Target, Immunity protein 22 from Flavobacteriaceae: MRTEKSHFWIGKFENESLYYNFIAEDDSRYELEDYDAIPVSKFAKSQGEIWIDHDFMESRFEKPTKDIKNQFNKYSYSNHWESELENRCSKLSESEFNTLIFISEDQIKNPKSIKETGITLEYLGVIEYEI

Starting antibody Fv, with heavy (HC) and light (LC) chains each numbered sequentially: VH: EVQLVQSGAEVKKPGSSVKVSCKASGYPFTYRNLSWVRQAPGQGLEWMGVIYPRKRETNYAQKFQGRVTITADESTSTAYMELSSLRSEDTAVYYCARLDTMGFRPLDYWGQGTLVTVSS VL: NFMLTQPHSVSESPGKTVTISCTRSSGSIGDNPVQWYQQRPGSAPTTVIYEYDERPSGVPDRFSGSIDSSSNSASLTISGLKTEDEADYYCQSYDLSLRALVFGGGTKLTVL

Predicted complex (target, then binder):
Amino acid sequence: MRTEKSHFWIGKFENESLYYNFIAEDDSRYELEDYDAIPVSKFAKSQGEIWIDHDFMESRFEKPTKDIKNQFNKYSYSNHWESELENRCSKLSESEFNTLIFISEDQIKNPKSIKETGITLEYLGVIEYEI
Amino acid sequence: EVQLVQSGAEVKKPGSSVKVSCKASGYPFTYRNLSWVRQAPGQGLEWMGVIYPRKRETNYAQKFQGRVTITADESTSTAYMELSSLRSEDTAVYYCARLDTMGFRPLDYWGQGTLVTVSS
Amino acid sequence: NFMLTQPHSVSESPGKTVTISCTRSSGSIGDNPVQWYQQRPGSAPTTVIYEYDERPSGVPDRFSGSIDSSSNSASLTISGLKTEDEADYYCQSYDLSLRALVFGGGTKLTVL
């Protein structure tokens, strides 16, 4: 039986443009002389990392919903972690979300929640699930 | 504009090795991973392996373990795939392809392909 | 690890609809996202569907994807077939335990 451990965030972005600007690697930094000392994305920066391996990350911008289980059922192995995700989300005051982020545990050392203009991401901790 | 430009076609004898290059441009080279995929004449796509340039790590399909070596040169933004102990069944078009920024997304950019012909 | 199986060939007339299946041998088709590629002769593959049913920008909406858990398969559906749709089609998924891409065997679509 093999398992994976991942950090999970649930959140709400005001709009899709803001989501992509936050999550995506910013190729425009390529024009700067010291680009390799600059975090690859705003998300990476928010978690205290210069670089993260997107092969081990999944995320999407979705329409807001209270139905966590049905909204995020297209992610890898979702049937193995969705009940635990739902349980952790039930402890939050916010009930509608449009974004899930998860990444292998070893990619981020000091994960944290984010609250900025138009962005709320709640760190839910590590979930271990069968793969 | 993202581009992956591969080295030209090669003709090799059985038992020799081939090294195909893939020069990346239009993005910071170490920020995306590169896979190598081959296609024998009239046949399907076959994944060979991936390089993680920033980590300097590789992962190879079991079929090619021991014969394939994938490397990268950050200073020239170029990945290389070397296949040793060539046989006639290694005749194929070899592609490099870039993974999208999120790990389960498709190969979003492909090189033009490099024909390697193995014949005596 | 798992394999993806596709029919070797399918054919259909212009204007009609064709469906190409991609059956997963072990584990659930819903465990790992499925991509679909189109490859015309002499060219590198291009993505027509990713993450089961999403279309990249520029891909016509007559291309669609779906999954069926009962048959443990993903499907690519092309409606309103055009002669330029004649190509080879590959499904692809990702085996996280092996950190490996998995391709189906490919399907040749003939538009008669």

All structures and binding effects described here were predicted by computation, and none was measured.

## Variant 1: HC positions 33 and 103

The variant combining N to D at HC position 33 with G to R at HC position 103 was predicted to engage the target less strongly than the starting design, and neither swap was kept. HC N33, in CDR-H1, had hydrogen-bonded to target D53 and D55, while HC G103, in CDR-H3, had paired backbone to backbone with target M57. The variant could not be placed reliably on the target. An aspartate may have been repelled by the acidic pair, or an arginine may have crowded the backbone pairing, but the effects could not be separated.

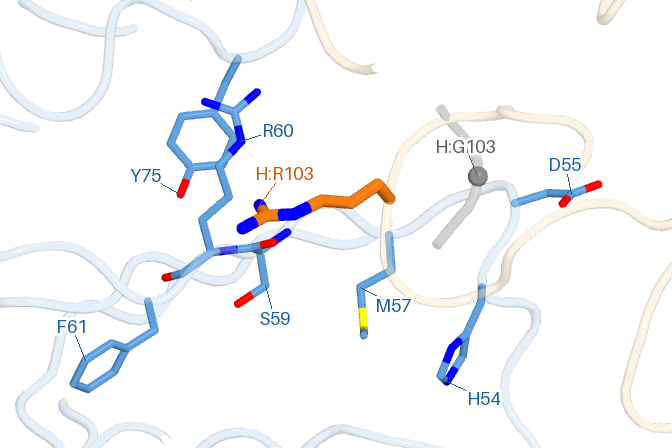
G to R at HC position 103, overlaid on the earlier design's pose, with the old residue in gray, the new one in orange and target residues including H54, D55 and M57 in blue. The close-ups each come from a single predicted structure, whose polar contacts are dashed; some don't hold up in repeat predictions, and the text doesn't count them.

## Variant 2: HC position 99

The swap of L to G at HC position 99 was classed by the prediction as strongly affinity-reducing, and the starting design was retained. HC L99, in CDR-H3, had only grazed target D55, and the glycine variant had no dependable binding pose. So slight a contact did not explain so large a loss. The leucine may have supported the loop's shape, which a flexible glycine would do poorly.

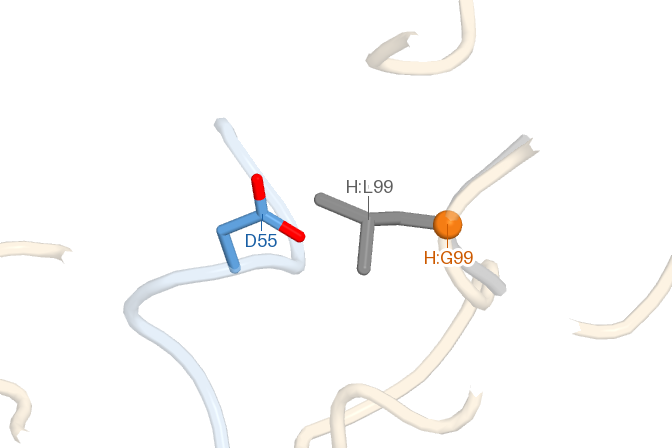
L to G at HC position 99, shown with target D55.

## Variant 3: LC position 33

With P to Y at LC position 33, the binder was expected to gain a great deal of affinity, and this variant became the best design so far. The CDR-L1 proline had rested against target S76. The tyrosine lay against target E58, R60 and K74 and hydrogen-bonded to R60. Its ring probably offered a broad surface to these long side chains, while its hydroxyl suited their charged ends. Elsewhere, LC D31 gained a hydrogen bond to target H80 and LC L96 met target E4, while HC P28 lost contact with target Y35.

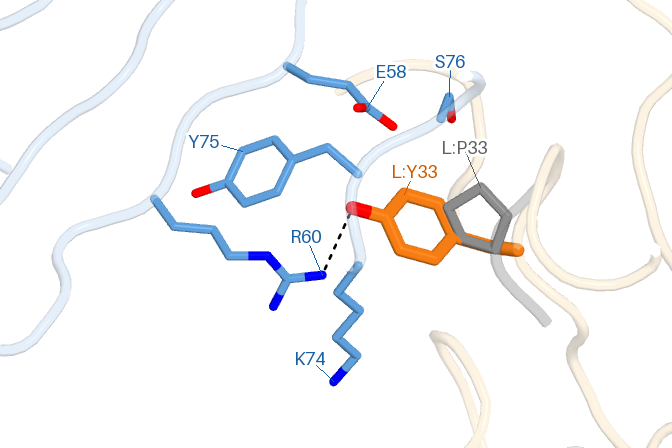
P to Y at LC position 33, shown with target E58, R60, K74 and S76.

## Variant 4: HC position 99

Introducing L to D at HC position 99 brought a steep decline in predicted binding relative to the best design so far, and the swap was discarded. The leucine's marginal contact had been with target D55, and no trustworthy pose emerged for the aspartate variant. Repulsion between the two carboxylates was plausible. However, uncharged glycine had also fared very poorly here, so loss of the leucine's hydrophobic bulk was the likelier shared cause.

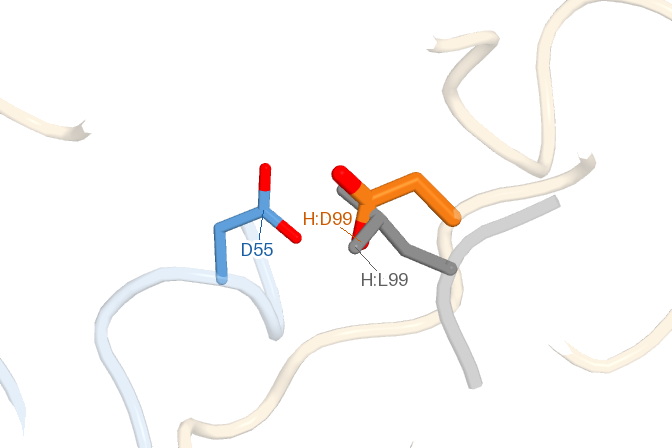
L to D at HC position 99, shown with target D55.

## Variant 5: LC position 33

Assessed against the target, the variant with Y to K at LC position 33 showed a loss in computed affinity, so the tyrosine stayed. The lysine formed a salt bridge with target E58 but gave up the tyrosine's packing across E58, R60 and K74 and its hydrogen bond to R60. The charge pair apparently could not replace that broad contact, and the two basic target residues may also have disfavored another positive charge.

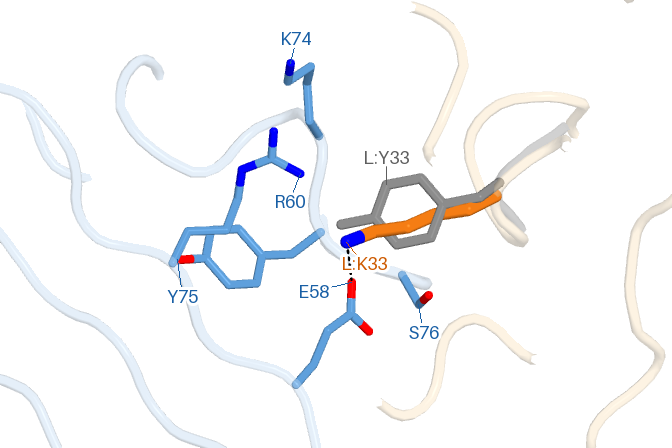
Y to K at LC position 33, shown with target E58, R60 and K74.

## Variant 6: HC position 54

It appeared from the modelling that R to P at HC position 54 left affinity lower, and the swap was not adopted. In the best design so far, this CDR-H2 arginine formed a salt bridge with target D36, hydrogen-bonded to its backbone and leaned on target W51. Proline kept only the W51 contact, and LC Y33 also lost its packing against target K74. Having neither a charge nor a hydrogen-bond donor, proline presumably could not hold the acidic target loop.

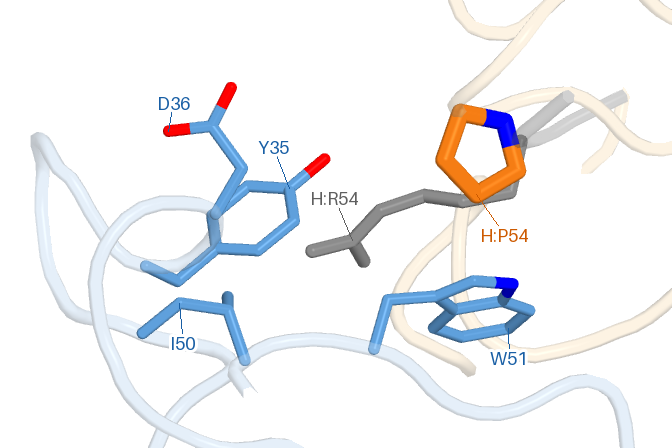
R to P at HC position 54, shown with target Y35, D36, I50 and W51.

## Variant 7: LC position 33

The variant with Y to N at LC position 33 was predicted to bind less strongly than the best design so far and was set aside. The short asparagine only brushed target K74 and lacked the tyrosine's contacts with target E58 and R60. Together with the proline and lysine results, this suggested that the site rewarded a combination of reach, flat surface and a polar tip.

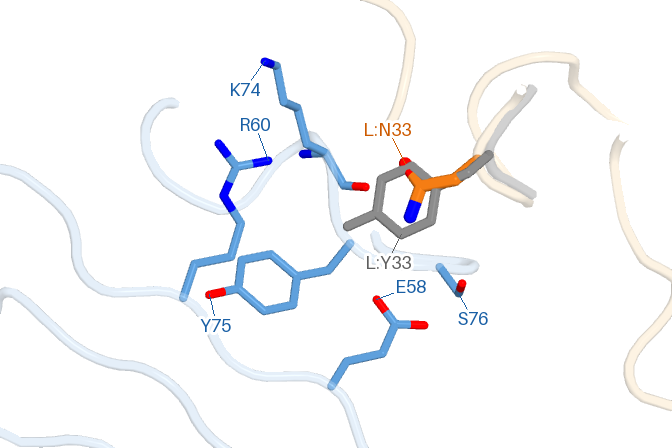
Y to N at LC position 33, shown with target E58, R60 and K74.

## Variant 8: HC position 33

The prediction marked N to K at HC position 33 as affinity-reducing, and the asparagine was retained. Its hydrogen bonds to target D53 and D55 gave way to packing and a salt bridge with D55 alone. HC Y52 shifted from target F56 to W51, and the contacts of LC D31 with target H80 and LC L96 with target E4 disappeared. A compact neutral amide seemed to fit the aspartate pair better than a long side chain, even one of complementary charge.

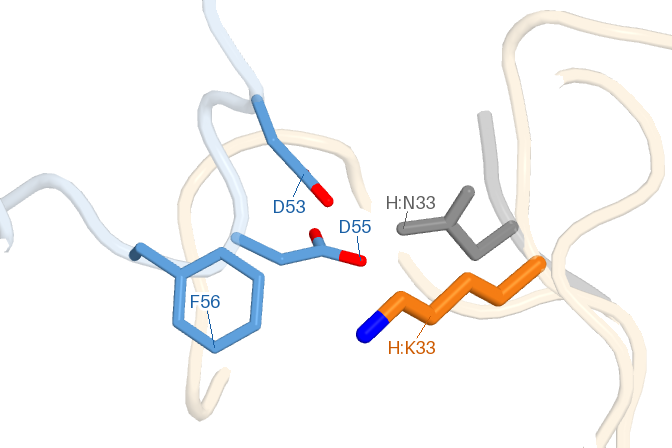
N to K at HC position 33, shown with target D53, D55 and F56.

## Variant 9: LC position 97

With S to Q at LC position 97, the binder was expected to lose affinity, and the swap was dropped. At this CDR-L3 site, serine and glutamine both hydrogen-bonded to target R2 and sat against target R2 and I131, so the local contacts did not explain the result. The hydrogen bond from LC D31 to target H80 was lost, perhaps reflecting a small rearrangement around the larger side chain.

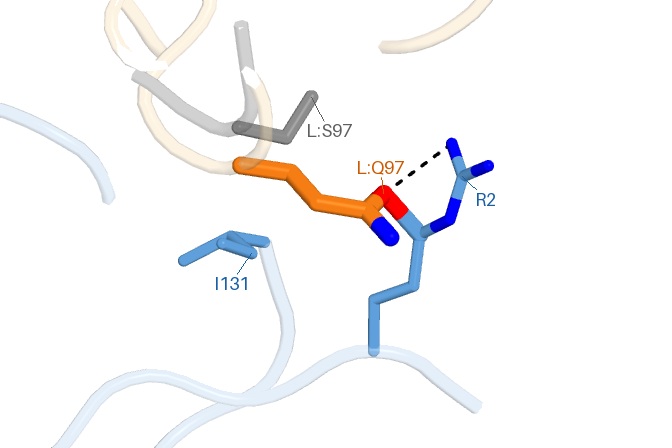
S to Q at LC position 97, shown with target R2 and I131.

## Variant 10: HC position 100

Introducing D to N at HC position 100 improved predicted binding, and this variant, which also carried LC Y33, became the best design so far. Both residues made only glancing contact with target D55 from CDR-H3. The contacts did not account for the gain: hydrogen bonds from HC Y31 to target R29 and from LC D31 to target H80 were lost, as was the packing of HC F104 against target E58. Removing a negative charge near an acidic surface may have eased repulsion with little change in side-chain shape.

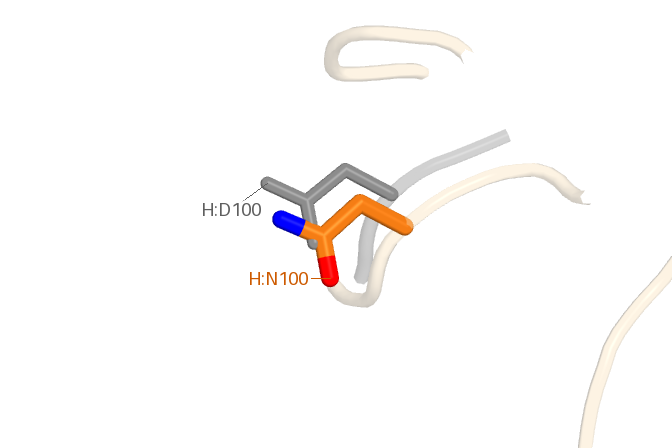
D to N at HC position 100, with no target residue near enough to be drawn.

## Variant 11: HC position 32

Compared with the best design so far, the variant with R to Y at HC position 32 showed a large loss in computed affinity and was rejected. The CDR-H1 arginine had formed a salt bridge with target E25, which the tyrosine scarcely reached. HC R54 also lost its packing against target D36 and its hydrogen bond to that backbone, and HC G103 lost a backbone hydrogen bond to target H54. Contacts gained by HC T101 with target H54 and by LC Y33 with target R60 did not compensate. The salt bridge may therefore have helped to seat the neighboring HC loops.

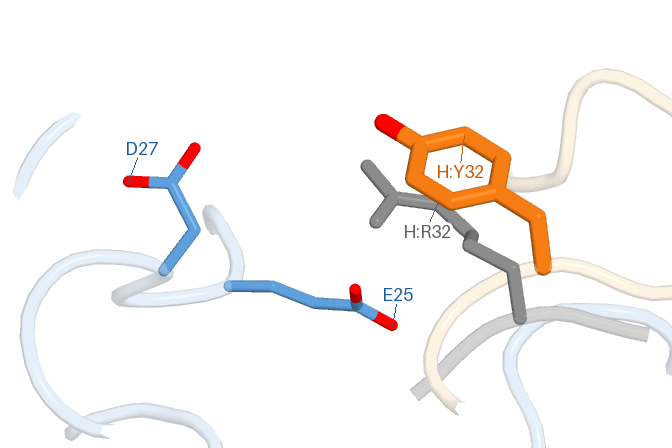
R to Y at HC position 32, shown with target E25 and D27.

## Variant 12: LC position 31

The modelling suggested that D to Q at LC position 31 left affinity lower, so the aspartate remained. Both residues lay against target Y77 and paired with it through the CDR-L1 backbone, leaving no clear local explanation. The differences appeared on the other chain, where HC Y27 and Y31 gained contact with target Y30 and HC K55 formed a salt bridge with target D106. Meanwhile, HC P28 parted from target D27, HC Y31 from target E25, and HC R54 from the backbone of target D36. The binder may have settled in a less favorable orientation.

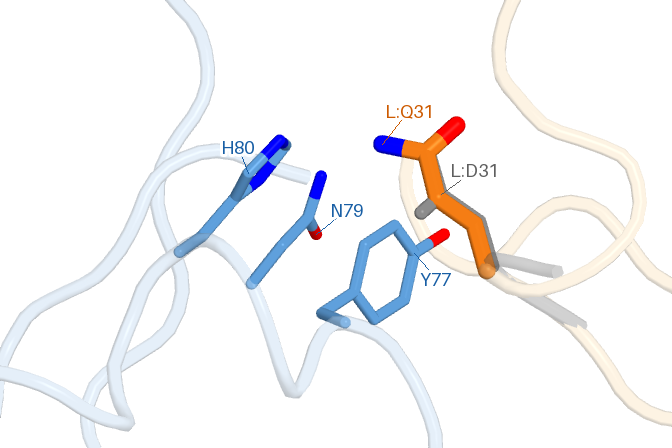
D to Q at LC position 31, shown with target Y77, N79 and H80.

## Variant 13: HC position 106 and LC position 99

The variant combining P to L at HC position 106 with R to K at LC position 99 was predicted to engage the target more strongly than the best design so far, and both swaps were carried forward. Neither residue at HC position 106, in CDR-H3, made a lasting target contact. In CDR-L3, LC R99 had rested on target F56, which the lysine only skimmed. Elsewhere, hydrogen bonds formed from HC T101 to target E25 and from LC Y33 to target R60, and HC M102 met target S59, although LC Y33 lost contact with target K74. The benefit was probably indirect, through adjustment of the loops, and could not be assigned to either swap alone.

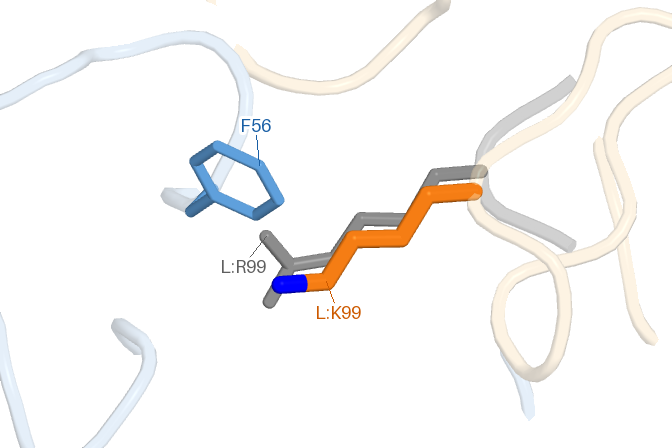
R to K at LC position 99, shown with target F56.

## Variant 14: LC position 96

The swap of L to R at LC position 96 was computed to be roughly affinity-neutral and was not carried forward. The CDR-L3 leucine had nestled against target E4, Y77 and I131. Arginine kept the Y77 and I131 contacts, formed a salt bridge with E4, touched target F56 and hydrogen-bonded to target S104. Its aliphatic stem may have stood in for leucine, while the cost of stripping water from its charged end offset the new polar contacts.

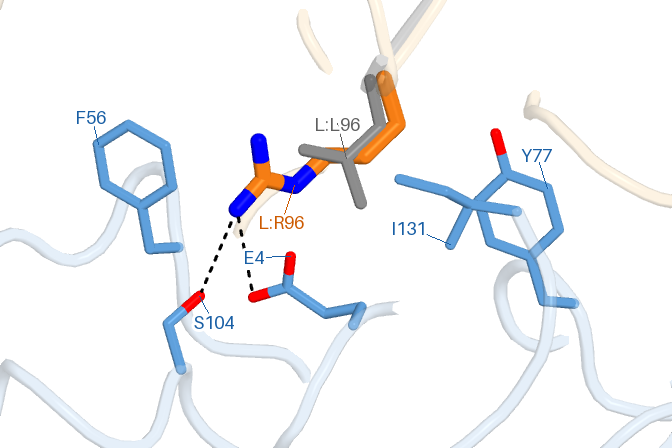
L to R at LC position 96, shown with target E4, F56, Y77, S104 and I131.

## Resulting design and target preferences

The best design overall was variant 13: VH: EVQLVQSGAEVKKPGSSVKVSCKASGYPFTYRNLSWVRQAPGQGLEWMGVIYPRKRETNYAQKFQGRVTITADESTSTAYMELSSLRSEDTAVYYCARLNTMGFRLLDYWGQGTLVTVSS VL: NFMLTQPHSVSESPGKTVTISCTRSSGSIGDNYVQWYQQRPGSAPTTVIYEYDERPSGVPDRFSGSIDSSSNSASLTISGLKTEDEADYYCQSYDLSLKALVFGGGTKLTVL

It carried D to N at HC position 100, P to L at HC position 106, P to Y at LC position 33 and R to K at LC position 99. Its predicted binding was far better than that of the starting design, and its interface was modelled with confidence.

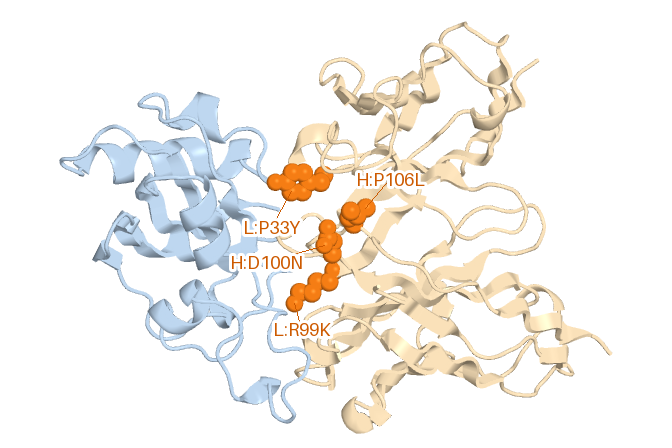
The final complex, with the target in pale blue, the binder in pale orange and side chains that differ from the start as orange spheres.

On the HC side, the predictions favored basic or neutral hydrogen-bond donors facing the target's acidic loops: R32 for target E25, R54 for target D36, and the compact N33 for target D53 and D55. They also favored hydrophobic L99 and uncharged N100 on the HC near target D55. HC M102 and G103 supplied backbone pairing in the region of target H54 and M57, although neither was varied alone.

On the LC side, the predictions favored an aromatic ring with a polar tip at position 33, against target E58 and R60. They preferred the shorter D31 and S97 to glutamine beside target Y77 and R2, respectively, and accepted leucine or arginine at position 96. LC E51, D53 and E54 formed salt bridges with target R60 or K74 but were not varied.

The predictions disfavored removing the arginines at HC positions 32 and 54, placing glycine or aspartate at HC position 99, and trading a well-fitted side chain for a lysine salt bridge at position 33 of either chain.